# Substitutions in a minibinder against a HIRAN domain protein

A tryptophan in one of the target's helices is the landmark of this binding site. Its indole is the largest ring system among the standard side chains, and it offers a broad, mostly nonpolar surface. The target is a HIRAN domain-containing protein from Novosphingobium, and the binder is a helical miniprotein of 64 residues.

Target sequence: MLEGFFKGLHRIGTRPVADESLAEGLIVLLQGQQTFPLELVGTGRRQSEIALIANREGACTQRHHCLAVLSIDPAIPANRPNVAAYIEGVHVGYLPSYLSTRYREWLKSWSLCRASVHCRAMLHAERTVIGGGLGEYRVKLDVEVPFRMTTIQA

Starting binder: SLAAKIRKLGEMPPEEREPDKKTILFLAKSKNPKRREVILRTLKEMDDPDIKELLRRVEEIIRQ

Backbone model:
């Protein structure tokens, strides 16, 4: 399963070129505890795309586990949510501003600016009280803070 | 920079180093020669018994 995910992931974040040879070819999975504590922001405007991903194998999926790729959006100021998350090549949201800042600092401190950074994600919608249909999808990441990594075979 | 991050490890109390030690060991498992060289060279510059043990563990990983 994990090997197939990495064949399909092509997005690479934009970053300064210092120490670029140190991170070349490195694929990083952020470590988590299967608790999915980190909720993305900016997902409300992307609900139709998120729902298509969540329901690819069946309608009305409440929980869809997948893999996200994190990429810095250089057009967004450093004091804003500027770390974008992509699932299956689709932009689904951003890390909150506070975590975007911590993520960028963590990458720079370890010379990981050229690395392909992945994390486990879950698309989660609950049934509404009225009508019984699904509410909006939230996108949750299984990522510890402070950030830690594991190796995924290159 | 990776070297600066590793040097900063020596400024931390030994009991607070474990997460960063795990990261260094993880990075050493990658077969990137330049990264391994930076890790080895920087650890060798440091005169701390805890860091010398980390260096030994990195050397063991690289031999594999």
């Amino acid at each position: 399963m994990l090997e197939g995910f990495f064949k399909g992931l092509h997005r690479i974040g934009t970053r300064p070129v210092a120490d670029e040879s140190l991170a070349e070819g490195l694929i990083v999975l952020l470590q988590g505890q299967q608790t999915f504590p980190l909720e993305l922001v900016g997902t409300g405007r992307r609900q139709s795309e998120i729902a298509l991903i969540a329901n690819r194998e069946g309608a009305c999926t409440q929980r869809h586990h997948c893999l996200a790729v994190l990429s810095i959006d250089p057009a967004i100021p450093a004091n804003r949510p500027n770390v974008a998350a992509y699932i299956e090549g689709v932009h689904v949201g951003y890390l909150p501003s506070y975590l975007s800042t911590r993520y960028r600092e963590w990458l720079k401190s370890w010379s990981l600016c050229r690395a392909s950074v992945h994390c486990r994600a879950m698309l989660h919608a609950e049934r509404t009280v009225i009508g019984g249909g699904l509410g909006e999808y939230r996108v949750k990441l299984d990522v510890e803070v402070p950030f830690r990594m594991t190796t995924i075979q290159a | 920079s990776l070297a600066a991050k590793i040097r900063k490890l020596g400024e931390m109390p030994p009991e607070e180093r474990e997460p960063d030690k795990k990261t260094i060991l993880f990075l050493a498992k990658s077969k990137n020669p330049k990264r391994r060289e930076v890790i080895l060279r920087t650890l060798k510059e440091m005169d701390d018994p805890d860091i010398k043990e980390l260096l030994r563990r990195v050397e063991e990983i690289i031999r594999q």

Nothing here is measured at the bench: structures and effects on binding are all computed predictions.

The tryptophan is Trp110, and the binder's first two helices gather around it. Helix 2 also meets the target from Met149 to Thr151. Every substitution is made in the binder, and each mutant is built from and compared with the parent sequence, meaning the best design so far.

## I24K

Ile24, in binder helix 2, rests against target Trp110. Applied to this binder, I24K is predicted to be detrimental to binding, and it is dropped. The mutant cannot be placed reliably on the target, perhaps because a flexible, charged side chain replaces a compact hydrophobic partner for the indole.

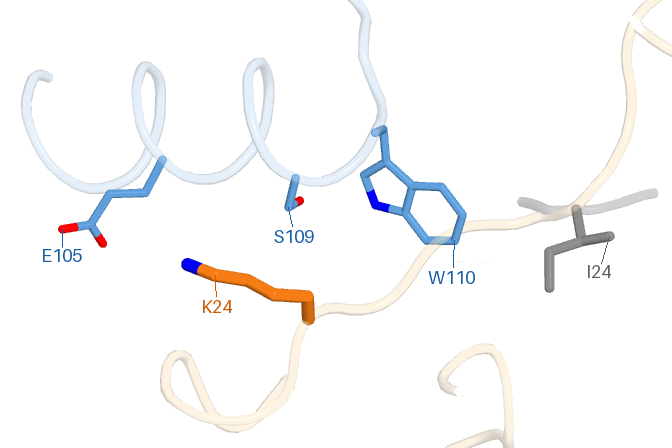
I24K laid onto the parent's pose, with the old side chain gray, the new one orange, and target Glu105, Ser109 and Trp110 blue. In every panel, a dashed line is a polar contact in that particular model; the text goes by what most predictions agree on, which may be fewer bonds.

## F26I

Phe26, also in helix 2, lies across target Met149, Thr150 and Thr151. With F26I in place, the target is predicted to be engaged far better, and this mutant becomes the parent sequence. Ile26 still touches Met149 and Thr150, and binder Leu27 now reaches Met149 too. Removing the bulky ring may let the helix settle more closely.

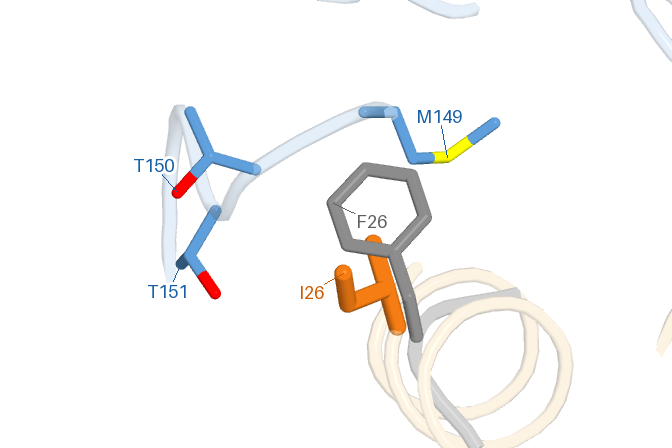
F26I beside target Met149, Thr150 and Thr151.

## K5M and I62Q

Lys5 in helix 1 touches target Trp110, while Ile62 in helix 4 has no lasting contact with the target. My read on this pair is a probable gain in predicted affinity, and both substitutions are carried forward.

Met5 covers target Ser109 as well as Trp110, and Gln62 stays off the interface. Binder Ile26 picks up target Thr151, and binder Lys31 picks up target Ala154. An uncharged, pliable methionine beside the indole is a plausible explanation, but neither substitution is tested alone.

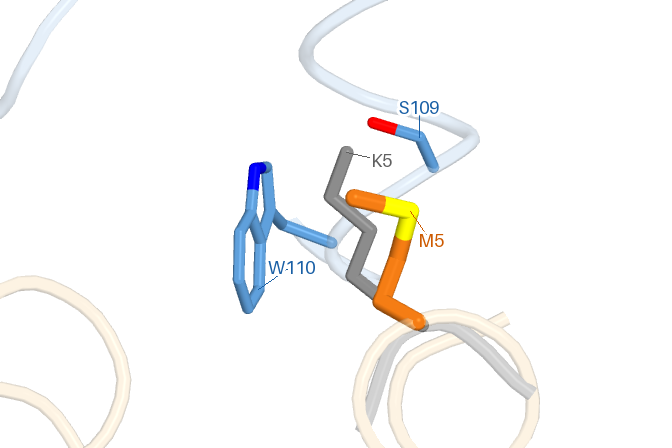
K5M next to target Ser109 and Trp110.

## S30D and K34R

Ser30, in a binder loop, grazes target Leu26, Ile152 and Ala154, and Lys34 in helix 3 brushes target Ser21 and Leu22. The modelled interface with S30D and K34R is likely worse than the parent's, so neither is kept. Asp30 presses against Leu26, while Arg34 stays as peripheral as the lysine. A carboxylate beside a leucine may lose water without compensation, though the arginine could also contribute.

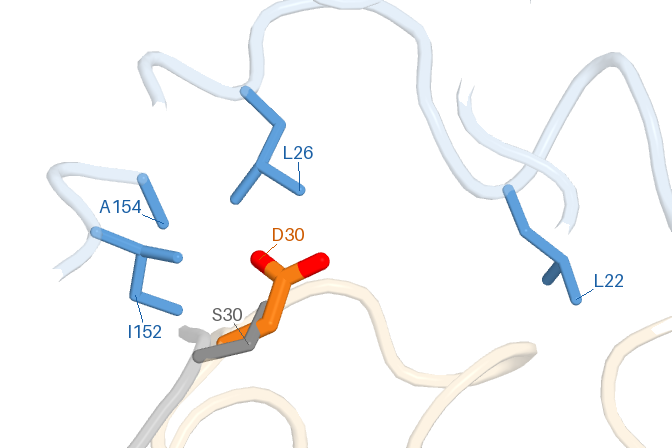
S30D among target Leu22, Leu26, Ile152 and Ala154.

## R35V

Arg35 in helix 3 lies against target Leu22 and hydrogen-bonds to its backbone. R35V is predicted to be highly detrimental to binding, and the parent stands. Val35 makes no consistent contact with the target, which suggests that it is too short to span the gap.

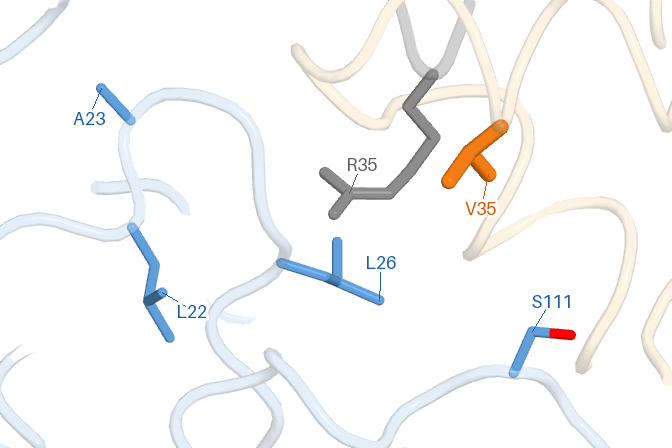
R35V with target Leu22, Ala23, Leu26 and Ser111.

## D20V

Asp20 in helix 2 sits against target Trp110. With D20V in place, the target is expected to be engaged far worse than by the parent sequence, which stays. No dependable bound arrangement emerges, so contacts cannot explain the loss. Aspartate often stabilizes the first turn of a helix, and valine may be unable to fill that role.

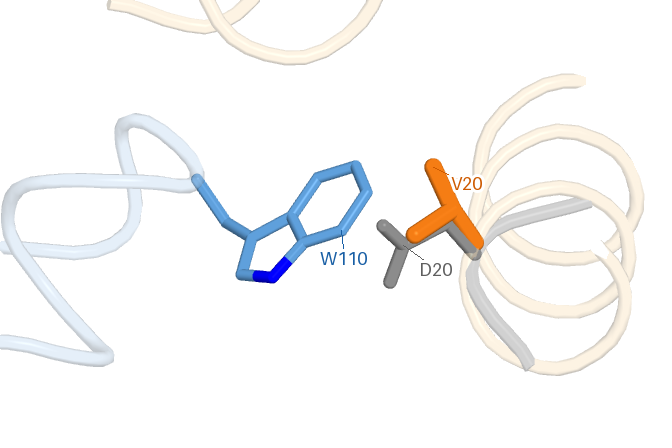
D20V laid onto the parent's pose beside target Trp110.

## M5Y

Binder Met5 covers target Ser109 and Trp110. I read M5Y as probably a large loss in predicted affinity, and it is set aside. The mutant's position on the target is uncertain. A rigid aromatic ring may not fit a space that methionine can bend into.

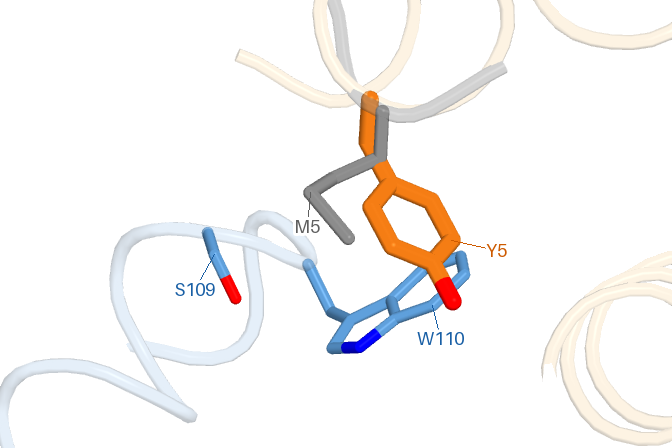
M5Y laid onto the parent's pose near target Ser109 and Trp110.

## D20M and T23V

Binder Asp20 and Thr23 both touch target Trp110, and Thr23 also meets target Met149. The computed interface with D20M and T23V is likely far worse than the parent's, and the pair is dropped. There is no trustworthy complex to inspect. Both substitutions remove polar groups, which may matter here, but their effects cannot be separated.

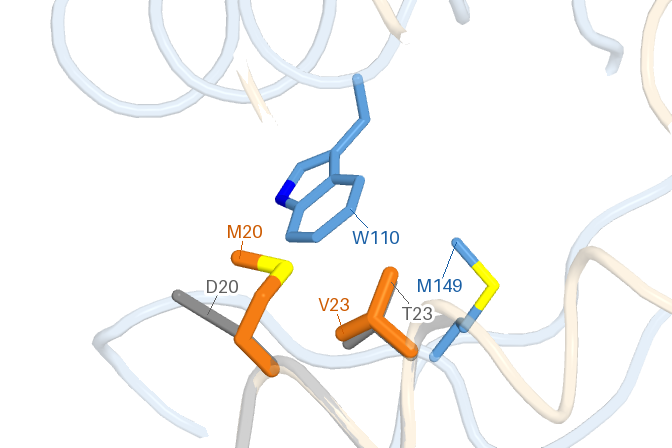
T23V and D20M laid onto the parent's pose with target Trp110 and Met149.

## K22G

Lys22 in helix 2 has no regular partner on the target. Applied to this binder, K22G is predicted to be strongly detrimental, and it is not kept. Gly22 makes no lasting contact either, but binder Asn32 loses its hydrogen bond to the backbone of target Ser21, and binder Arg35 no longer rests against target Leu22. Glycine favors helices poorly, so a loosened helix 2 may disturb contacts some distance away.

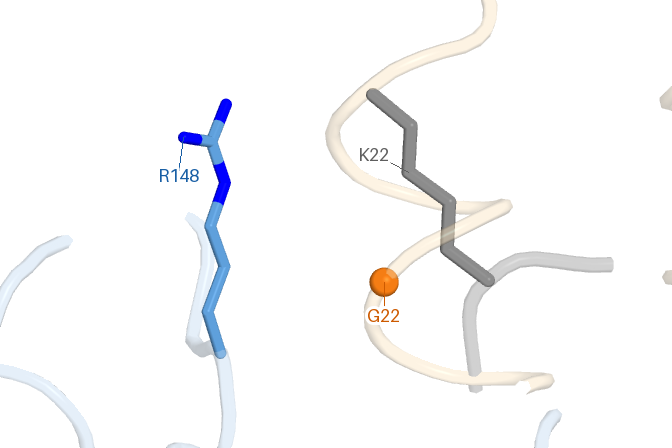
K22G with target Arg148.

## R35K

Binder Arg35 holds target Leu22 through packing and a hydrogen bond to the backbone. With R35K in place, predicted engagement of the target is far worse, and the parent is retained.

Lys35 turns to other partners, forming a salt bridge with target Glu24, touching target Ser111 and bonding to its backbone. Binder Leu27 and Ser30 gain contacts with target Leu112 and Glu24, respectively, while binder Ile26, Lys31 and Asn32 lose theirs with target Ile152, Ala154 and Ser21. Keeping the charge is apparently not enough, and the new salt bridge does not seem to repay the lost contacts.

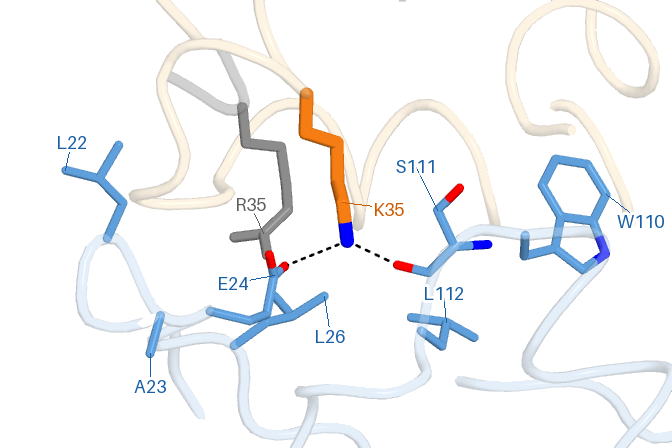
R35K with nearby target residues, including Leu22, Glu24, Ser111 and Leu112.

## L2I and N32Y

Leu2 in helix 1 touches target Trp110, and its backbone bonds to target Ser111. Asn32, in a binder loop, hydrogen-bonds to the backbone of target Ser21 and Leu22. My read on L2I with N32Y is probably a steep fall in predicted affinity, so both are discarded.

Ile2 keeps the leucine's contacts and also leans on Ser111. Tyr32 touches Leu22 without the hydrogen bonds, while binder Arg35 gives up its packing on Leu22 and bonds to the Ser111 backbone. Losing the asparagine's bonds may be the cost, but L2I cannot be cleared.

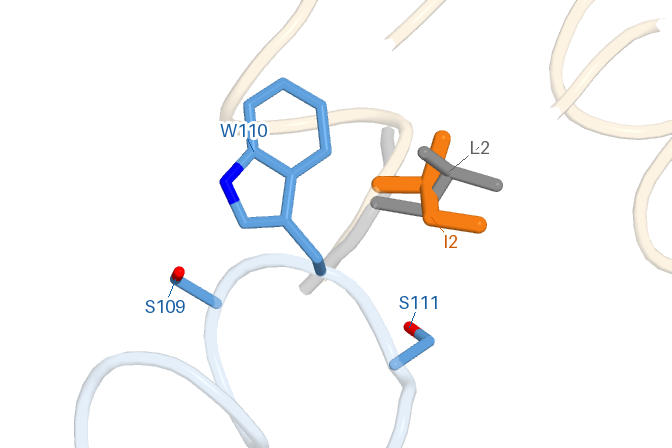
L2I with target Ser109, Trp110 and Ser111, the parent laid onto the mutant's pose.

## D20A and R35Y

Binder Asp20 contacts target Trp110, and binder Arg35 contacts target Leu22. The modelled interface with D20A and R35Y is likely far poorer than that of the parent sequence, which remains. The mutant finds no convincing placement. Two separate parts of the interface change at once, and either could be responsible.

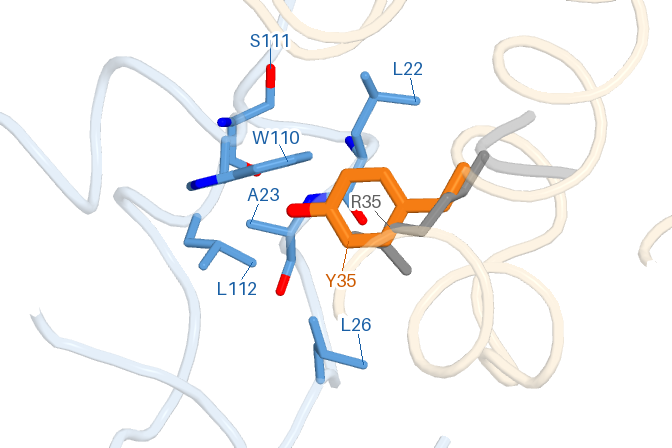
R35Y laid onto the parent's pose among target residues including Leu22, Ala23, Trp110 and Ser111.

## L2G

Binder Leu2 meets target Trp110 with its side chain and target Ser111 with its backbone. L2G is predicted to harm binding greatly, and it is dropped. Gly2 retains the backbone bond but loses the indole contact, while binder Arg35 gains bonds to the backbone of Trp110 and Ser111. Lost hydrophobic cover, possibly with a frayed helix, seems to outweigh those additions.

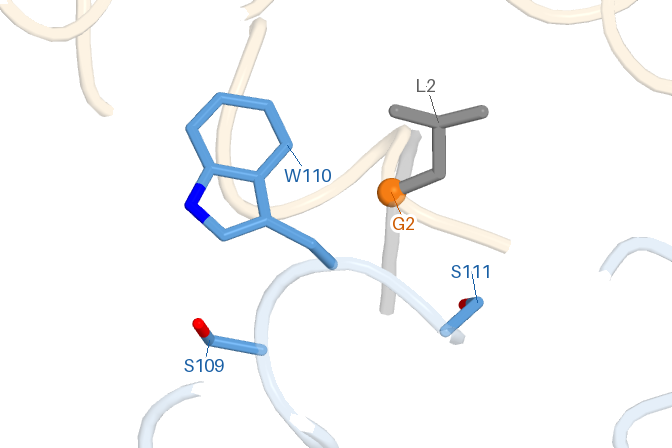
L2G beside target Ser109, Trp110 and Ser111.

## M5F and R35V

Binder Met5 lies on target Ser109 and Trp110, and binder Arg35 on target Leu22. With M5F and R35V in place, the target is expected to be engaged far worse, and the parent is unchanged. The bound arrangement is unresolved. R35V alone already gives a large predicted loss, so this mutant says little about phenylalanine.

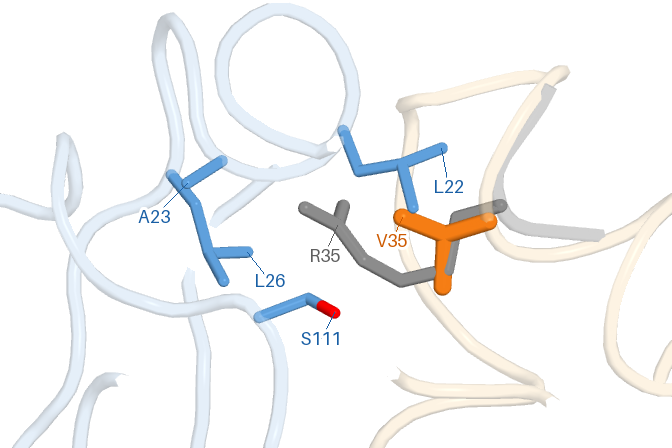
R35V laid onto the parent's pose with target Leu22, Ala23, Leu26 and Ser111.

## M5F

Here binder Met5, the neighbor of target Ser109 and Trp110, is replaced on its own. I read M5F as probably a large loss in computed affinity, and methionine stays. As with tyrosine, no reliable complex appears. The shared aromatic ring, rather than tyrosine's hydroxyl, is therefore the likely difficulty.

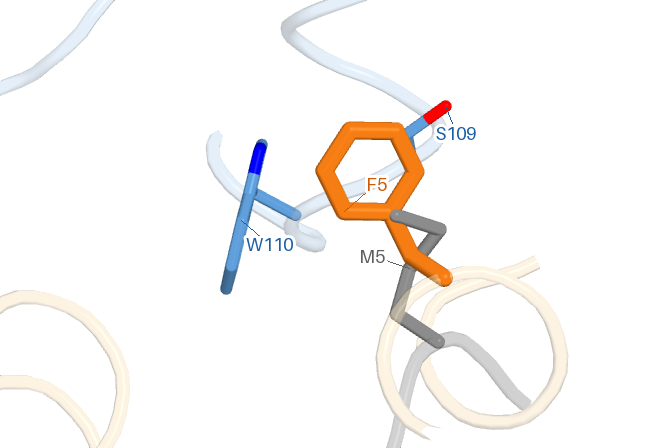
M5F next to target Ser109 and Trp110.

## S1Q and T23Y

Ser1, at the binder's tip, skims target Asp19, Lys108, Ser109 and Ser111, while binder Thr23 touches target Trp110 and Met149. The predicted interface with S1Q and T23Y is likely far worse than the parent's, and neither is kept.

The binder adopts a different pose. Tyr23 bonds to the backbone of target Ile27 and contacts that residue along with target Val28, Leu29, Leu67, His118 and Ile152. Gln1 only brushes target Thr151 and Gln153. Tyrosine may be too large for the threonine's niche, although its effect is not isolated.

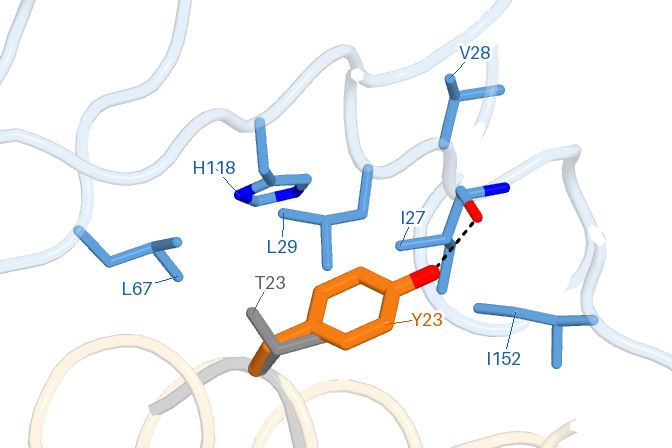
T23Y with target Ile27, Val28, Leu29, Leu67, His118 and Ile152, the parent laid onto the mutant's pose.

## I24N

Binder Ile24 forms part of the cluster around target Trp110. Applied to this binder, I24N is predicted to be severely detrimental, and isoleucine stays. The mutant has no well-defined place on the target. Both a charged and a neutral polar replacement fare worse here, suggesting that the position needs a hydrophobic side chain.

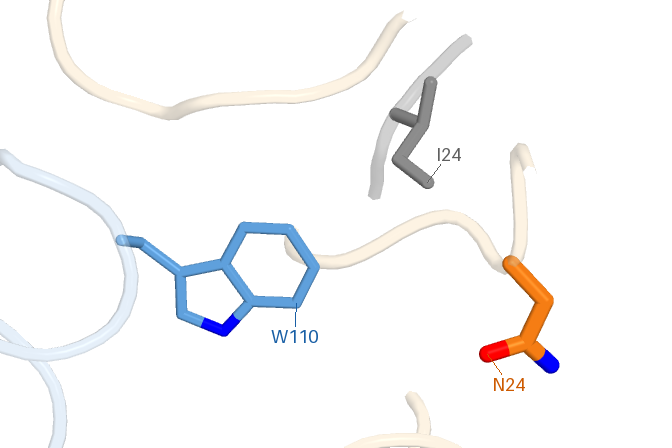
I24N laid onto the parent's pose beside target Trp110.

## R35M

Binder Arg35 lies along target Leu22 and bonds to its backbone. With R35M in place, the target is predicted to be engaged better, and this mutant becomes the parent sequence.

Met35 gives up the hydrogen bond but touches both Leu22 and target Ala23. Binder Leu27 loses contact with target Trp110, and binder Asn32 loses its bond to target Ser21. Set beside valine and lysine, methionine suggests that nonpolar reach toward Leu22 matters more than charge.

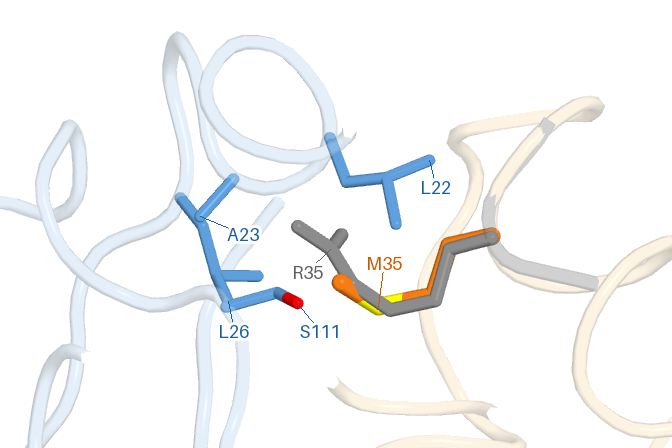
R35M with target Leu22, Ala23, Leu26 and Ser111.

## V38I

Val38 in helix 3 touches target Leu22. My read on V38I is probably no real difference in predicted affinity, so valine is retained. Ile38 touches the same leucine, and binder Leu27 regains target Trp110. There seems to be room for the extra carbon, but no clear benefit from it.

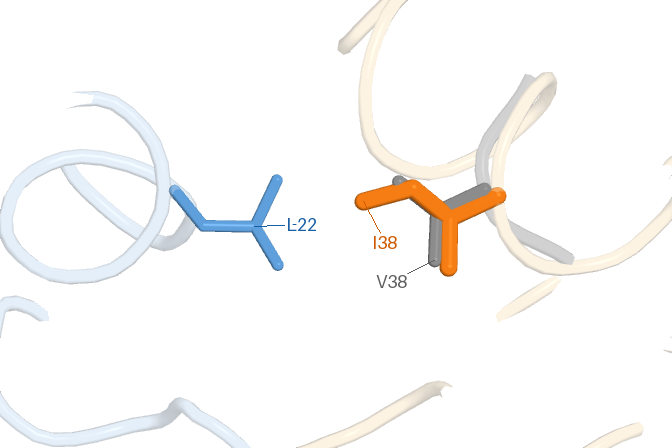
V38I beside target Leu22.

## The resulting design

The best design overall carries K5M, F26I, R35M and I62Q. It is predicted to bind far better than the starting binder, and its interface is modelled with confidence.

Final binder: SLAAMIRKLGEMPPEEREPDKKTILILAKSKNPKMREVILRTLKEMDDPDIKELLRRVEEIQRQ

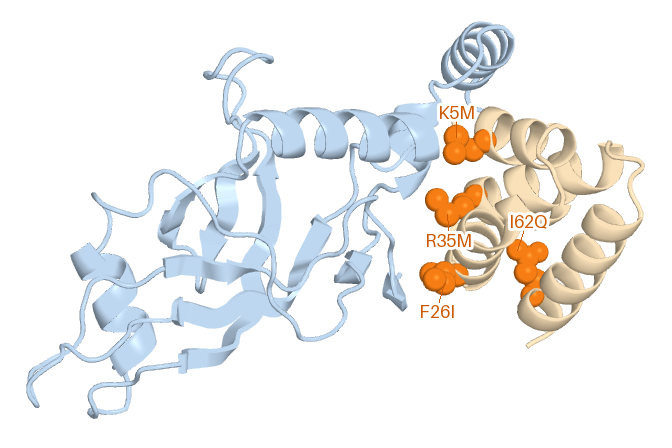
The whole final complex, with the target pale blue, the binder pale orange and the side chains that differ from the start as orange spheres.

## What this target wants from a binder

The predictions favor a close-fitting cluster around target Trp110, supplied by binder Leu2, Met5, Asp20, Thr23 and Ile24. Positions 2 and 24 appear to need aliphatic side chains, and position 5 does best with flexible methionine. The small polar residues at 20 and 23 are worth keeping, although position 23 is only ever changed alongside another.

Two further patches complete the interface. Along target Met149 to Ile152, isoleucine is favored over phenylalanine at binder position 26, with Leu27 beside it. Around target Leu22 and Ala23, the predictions favor a long, uncharged methionine at binder position 35 and accept valine or isoleucine at 38, with binder Asn32 bonding to the target's backbone.

The predictions argue against aromatic rings at position 5, polar side chains at 24, valine at 20, and valine or lysine at 35. They also disfavor glycine at helical positions 2 and 22, even though the latter makes no steady contact with the target.